The target is an ABC-type transport auxiliary lipoprotein component domain-containing protein from Belnapia, possibly just one domain of it. The site lies mostly on its β-strands, with a loop and part of a helix alongside. The binder is a nanobody.

Target sequence: MIDRRMLLAGLVLAGCASAEPELYRMVAVPGAARSGAPGLIELRRVGVPAYLDRSQIIRAVADSRLVTLGARWGEPFSDMLTRVLAEDLMLRLPGTTVFTETGALRGEAGLILETEIQRFEAGPGPAVTLLAQLALRPPGGATRAARVLRFETPLAEPGLPALVQAMSATLGQLADAVAALAAGR

Starting nanobody: QVQLVESGGGLVQAGDSLRLSCAASGRTFSFYFMGWFRQALGKEREFVAVIIWINGFTYYTDSVKGRFTISRDNAKNTVYLQMNSLKPEDTAVYYCARGEVDEDTSVLSASGYAYWGQGTQVTVSS

Predicted complex (target, then binder):
Amino acid sequence: MIDRRMLLAGLVLAGCASAEPELYRMVAVPGAARSGAPGLIELRRVGVPAYLDRSQIIRAVADSRLVTLGARWGEPFSDMLTRVLAEDLMLRLPGTTVFTETGALRGEAGLILETEIQRFEAGPGPAVTLLAQLALRPPGGATRAARVLRFETPLAEPGLPALVQAMSATLGQLADAVAALAAGR
Amino acid sequence: QVQLVESGGGLVQAGDSLRLSCAASGRTFSFYFMGWFRQALGKEREFVAVIIWINGFTYYTDSVKGRFTISRDNAKNTVYLQMNSLKPEDTAVYYCARGEVDEDTSVLSASGYAYWGQGTQVTVSS
Repeated sequence: MIDRRMLLAGLVLAGCASAEPELYRMVAVPGAARSGAPGLIELRRVGVPAYLDRSQIIRAVADSRLVTLGARWGEPFSDMLTRVLAEDLMLRLPGTTVFTETGALRGEAGLILETEIQRFEAGPGPAVTLLAQLALRPPGGATRAARVLRFETPLAEPGLPALVQAMSATLGQLADAVAALAAGR
Repeated sequence: QVQLVESGGGLVQAGDSLRLSCAASGRTFSFYFMGWFRQALGKEREFVAVIIWINGFTYYTDSVKGRFTISRDNAKNTVYLQMNSLKPEDTAVYYCARGEVDEDTSVLSASGYAYWGQGTQVTVSS
């Protein structure tokens, strides 16, 4: 005997199961404008370590322990970083177009920017840490500048919105360093 | 405290190869990089090569690119400089150096390095 209560209970259980995690993206943040950079910069895809090459947003809870936070990035992490970093750089370099190798636009860049992320997460303390390698070179030329950078940004409060805001701000600090090098030659 | 000990220098003919070694002690767990610098008589110390320890990325000065190779052995805490096709212009005292990330550190500049070896002489005769 199949009755309507079994069908309604099944529909309610299916309706109560959320399949849609919250999605976040980082956003560009303002920074000091600089002049003197080339009109065209190629930003190579930002390299990330395997533990960050995932859709789940993570944090550290101890030096060697990571946890997922039940939310996801709205796009692949490396692609998001590359896009947001390009936007951050163009805000800091008026008169400069920053293009990526996956974009539709191509041009003869005056500089090529290479970035490798080594660490980029909150925790274990109440801060986001970014540890990155950065190199600038002219096309076909030797590396003109290479940097190792470490930034920390305090979390304004617990929770994912503040964590994502701190990550956006921290990527902005990386963009400040890149813009200074690109403008200083 | 970190101590750096170079070895492998010597007198060779142009076109020869040498391999320099630098053994490090007192290793830290922080993000760091290891480099080679050289100083010819009467000249300033100049950057030669660097390896970023955690991911193995390398950078070279133009005059050695394609001839010199920096590499590492994690198990021995040792960095190497393989020098091929040596030229008289490569004659210098070669220094091993180690830098650690403070905030924003150039890996191509001597100022980015806190620890230095005593140096090993490389002489290339024509």

Numbering runs sequentially along each chain, without an antibody scheme. The nanobody's CDR3 follows target residues 145–150, while CDR1 and CDR2 meet the surface around target Q118 and Q133. All structures and binding outcomes here are computed, not measured. Each round mutates the best design so far, called the reference.

## Round 1: Position 103

What does reversing a CDR3 charge with E103→K do?

Prediction: Binding is essentially unchanged. Both residues hydrogen-bond to target R150 backbone to backbone, which probably explains why the charge matters little. The reference stays.

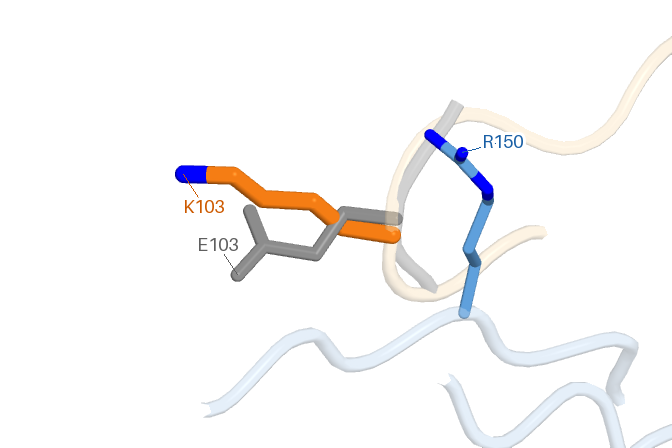
E103→K beside target R150, with the old side chain gray, the new one orange and target residues blue. Only one of the repeated predictions is pictured each time, with dashes for its possible hydrogen bonds; a bond that most other predictions lack is treated as absent in the text.

## Round 2: Positions 55, 101 and 108

How do N55→L, V101→M and L108→F fare together?

Prediction: The variant comes out far behind, with no reliable placement on the target. In the reference, N55 hydrogen-bonds to target Q133, V101 touches target V148, and L108 rests on target A145 and A146. Leucine cannot make that hydrogen bond, and the larger side chains may crowd, but the effects cannot be separated.

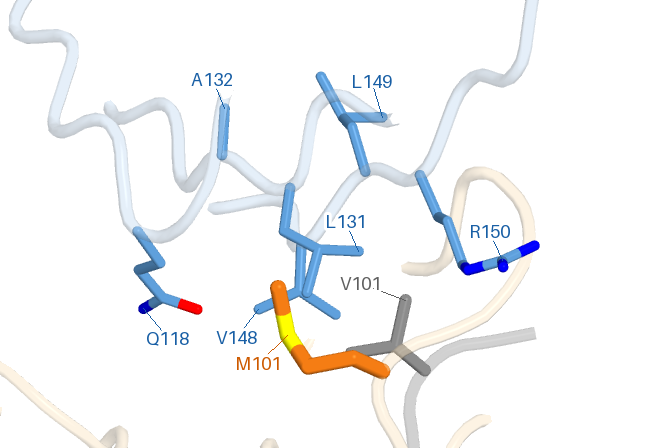
V101→M with target residues including V148, L149 and R150.

## Round 3: Position 101

What about shrinking a side chain with V101→A?

Prediction: Binding stays about level, so valine is kept. Alanine still touches target V148 and also reaches L149. Nearby contacts reshuffle, with the backbone bond to target R150 passing from binder E103 to D102. Valine's extra bulk seems dispensable.

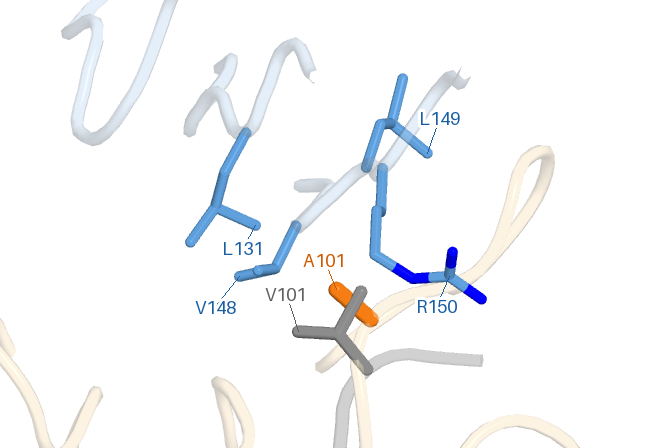
V101→A with target L131, V148, L149 and R150.

## Round 4: Positions 31 and 106

What happens with F31→S and S106→W?

Prediction: Binding is sharply reduced, and the model cannot settle on a complex. F31 in CDR1 normally covers target Q118, L131, Q133 and V148, while S106 lies against target R147. Losing the ring, adding tryptophan's bulk, or both could be responsible.

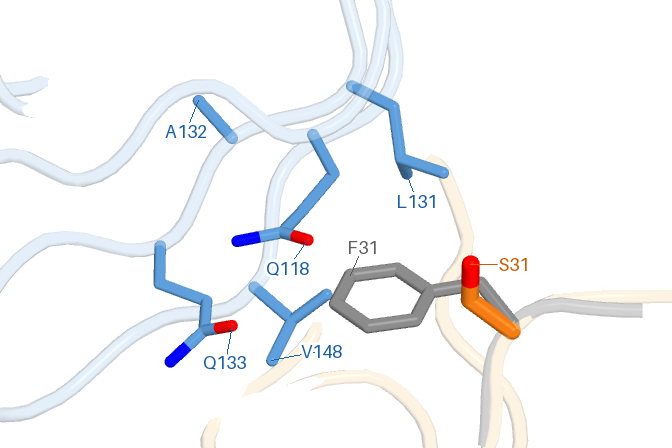
F31→S, overlaid on the earlier design's pose, with target Q118, L131, Q133 and V148.

## Round 5: Positions 31, 33 and 105

How does the combination F31→Q, F33→Y and T105→S compare?

Prediction: It falls behind. Of phenylalanine's target contacts, Q31 retains only L131. Y33 loses the hold on target V148, though S105 still hydrogen-bonds to that residue's backbone. Binder D104 also loses its salt bridge to target R147. Thinner hydrophobic packing is a plausible cause, with no single mutation isolated.

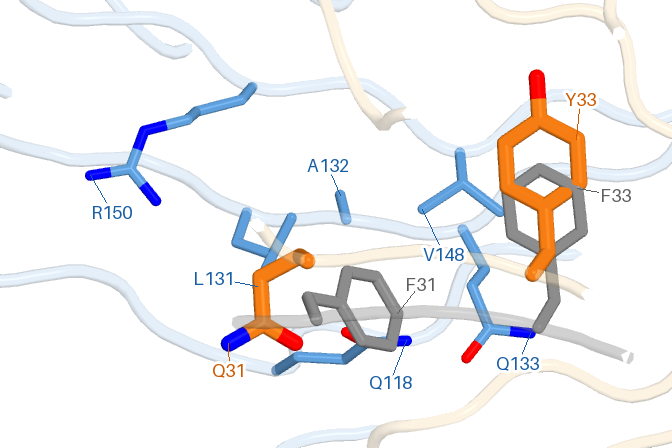
F31→Q and F33→Y with target residues including Q118, L131, Q133 and V148.

## Round 6: Position 55

What does N55→H do in CDR2?

Prediction: Binding drops steeply, leaving no trustworthy docked structure. Asparagine sits against target Q118 and hydrogen-bonds to target Q133. Histidine is polar too, but its larger ring may not suit that space or bonding geometry.

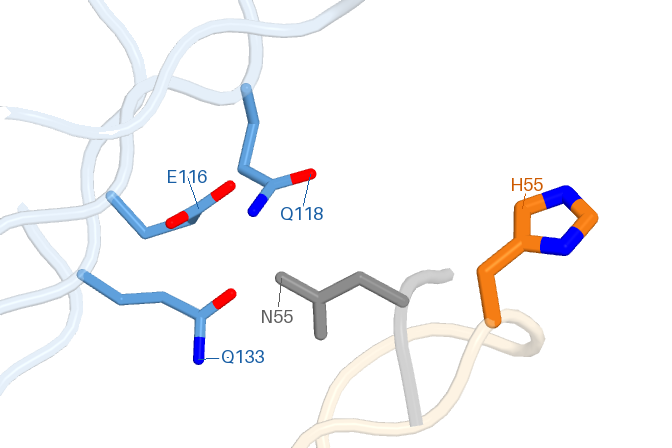
N55→H with target E116, Q118 and Q133.

## Round 7: Position 103

What if the side chain turns hydrophobic, with E103→M?

Prediction: There is no real change, and the reference stands. Methionine keeps the backbone bond to target R150, just as lysine does, suggesting again that the main chain does the work here.

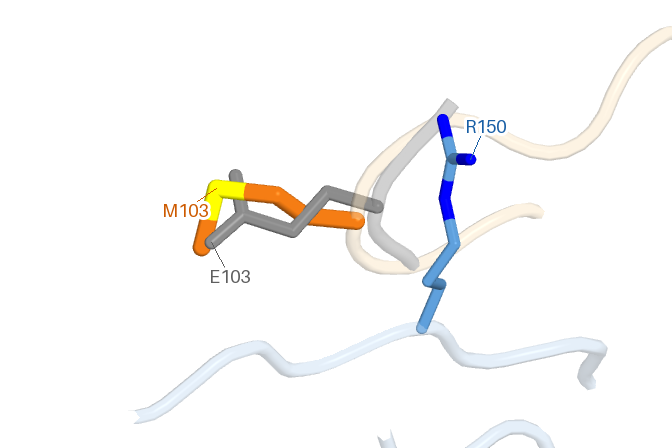
E103→M beside target R150.

## Round 8: Position 106

How does adding a negative charge with S106→D play out?

Prediction: Binding is improved, and this becomes the reference. Aspartate lies against target R147, as serine did. No new salt bridge appears, so the contacts alone do not explain the gain, but attraction to the positive arginine is a reasonable inference.

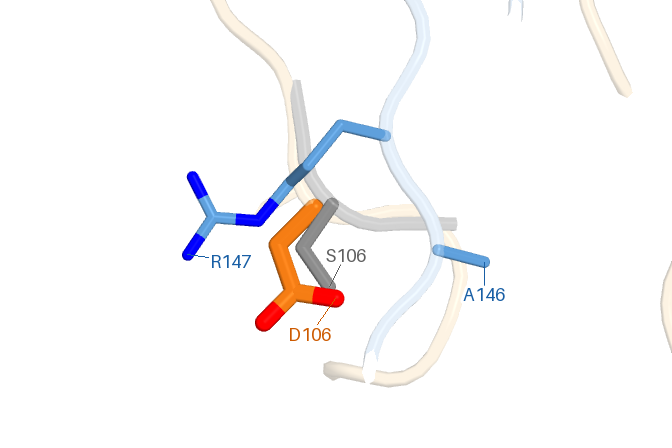
S106→D with target A146 and R147.

## Round 9: Position 59

What follows from Y59→R in CDR2?

Prediction: The mutant comes out behind. Arginine gains a salt bridge to target E114 and a hydrogen bond to T143, but gives up tyrosine's packing on target A135 and A146. Binder I54 also loses touch with target Q118. A flat ring apparently suits this alanine patch better.

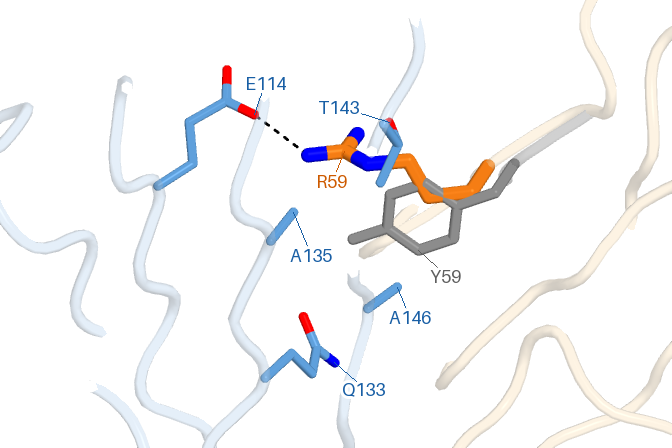
Y59→R with target E114, Q133, A135, T143 and A146.

## Round 10: Positions 59 and 103

What is the effect of Y59→Q with E103→P?

Prediction: Binding is greatly reduced, and the nanobody's position becomes uncertain. Glutamine removes the ring over target A135, T143 and A146. Proline restricts the backbone and lacks an amide hydrogen, which could disturb pairing with target R150. Either may contribute.

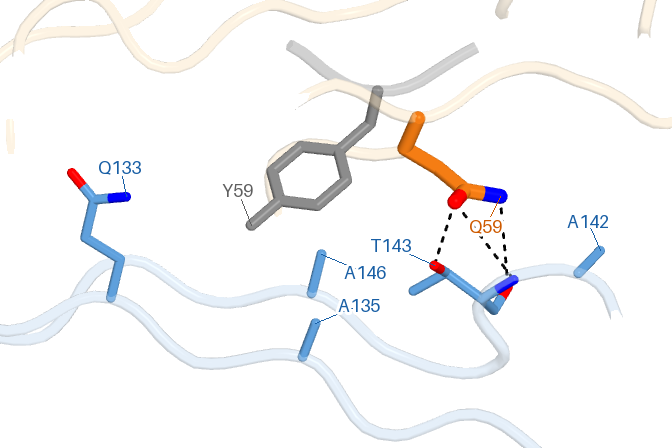
Y59→Q with target residues including A135, T143 and A146.

## Round 11: Positions 33 and 106

Where do F33→P and D106→G leave the design?

Prediction: They leave it far behind, without a dependable binding mode. The pair removes both the ring touching target V148 and the charge beside target R147. Proline and glycine may also alter the backbone, so the cause is unresolved.

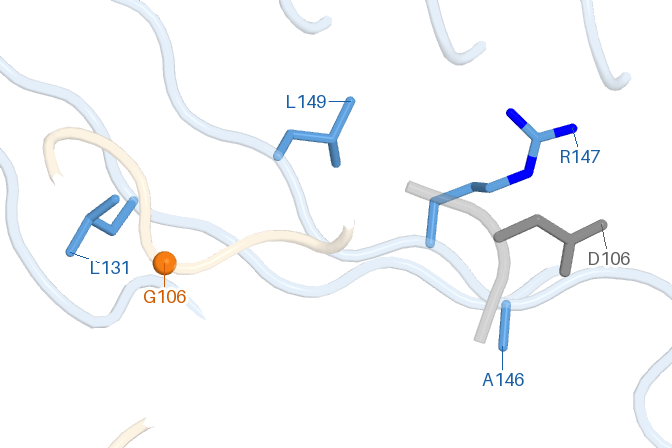
D106→G, overlaid on the earlier design's pose, with target L131, A146, R147 and L149.

## Round 12: Positions 101 to 103

What do V101→A, D102→R and E103→K do together?

Prediction: The trio comes out ahead and is carried forward. A101 keeps target V148 but drops the L149 and R150 contacts that valine makes in this reference. R102, like aspartate, only grazes target R150. K103 retains its backbone bond there and adds packing on target F151. The mutations at 101 and 103 were each neutral alone in the starting design, but D102→R is never isolated, so credit stays with the group.

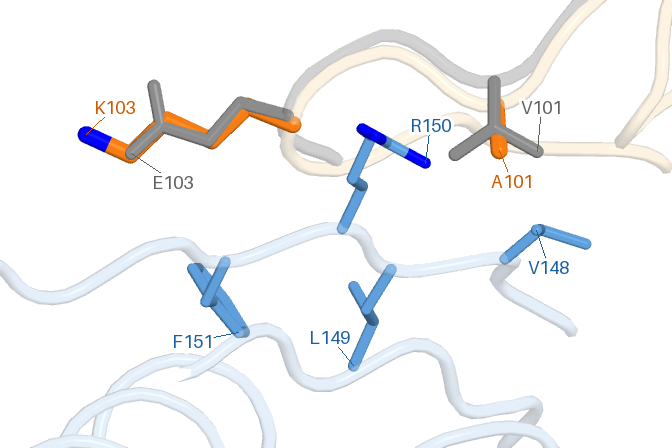
E103→K and V101→A with target V148, L149, R150 and F151.

## Round 13: Position 110

Does A110→V in CDR3 make a difference?

Prediction: Binding is about the same, and alanine stays. Neither residue makes lasting contact with the target, which fits the lack of effect.

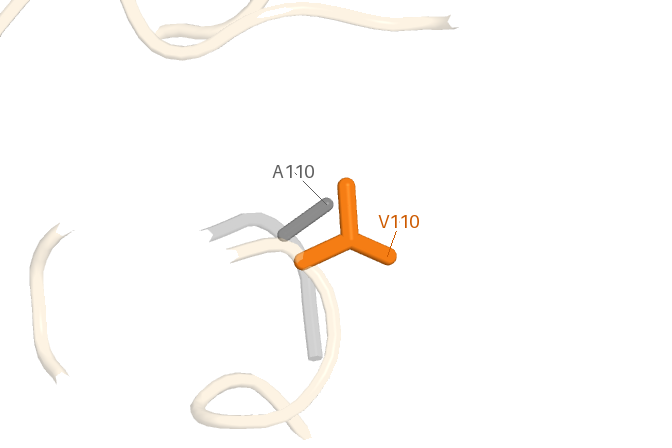
A110→V, with no target residue near enough to draw.

## Round 14: Positions 52, 55 and 57

How does CDR2 respond to I52→Y, N55→T and F57→Y?

Prediction: Binding falls heavily, and no convincing complex emerges. In the reference, I52 and N55 meet target Q133, and F57 leans on target E116. Crowding or a lost hydrogen bond could be to blame. Every variant replacing N55 fares badly, though only histidine is tested alone.

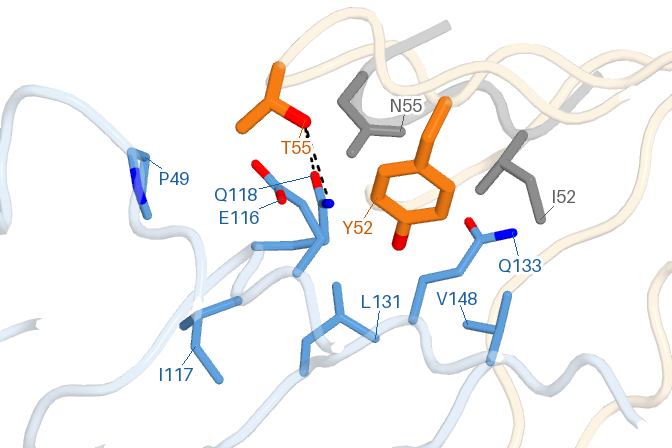
I52→Y and N55→T with target residues including E116, Q118 and Q133.

## Round 15: Positions 29 and 32

What comes of F29→S and Y32→N in CDR1?

Prediction: Binding is improved, and both mutations are kept. Neither position touches the target consistently, before or after, so contacts offer no explanation. An indirect effect on the loop carrying binder F31 is possible.

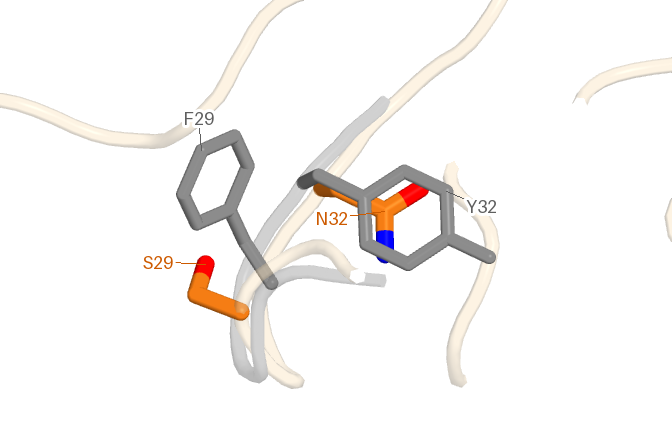
F29→S and Y32→N, with no target residue near enough to draw.

## What this target wants

The best design carries F29→S, Y32→N, V101→A, D102→R, E103→K and S106→D. It comes out far ahead of the start in the prediction, with moderate confidence in its modelled interface.

Final nanobody: QVQLVESGGGLVQAGDSLRLSCAASGRTSSFNFMGWFRQALGKEREFVAVIIWINGFTYYTDSVKGRFTISRDNAKNTVYLQMNSLKPEDTAVYYCARGEARKDTDVLSASGYAYWGQGTQVTVSS

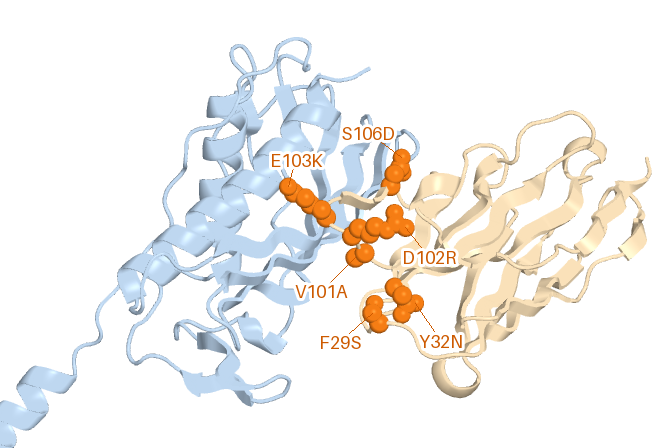
The final complex, with the target pale blue, the binder pale orange and the mutated side chains as orange spheres.

The predictions favor a CDR3 that pairs backbone to backbone with target A146, V148 and R150, through binder residues 107, 105, 102 and 103. Position 103 accepts glutamate, lysine or methionine, and alanine suffices at 101. Beside target R147, they favor acidic side chains: binder D104 forms a salt bridge, and aspartate beats serine at 106.

The preferred designs also keep aromatic rings at binder 31 and 33, over target V148 and its surroundings, and tyrosine at 59, over target A135 and A146. Binder N55 supplies a compact amide for target Q133, with I52 and F57 packing nearby.

The clearest things to avoid are histidine at binder 55 and arginine at 59, even with its new salt bridge. Proline, glycine or extra bulk at contact positions also call for caution, although that evidence comes from combined mutations.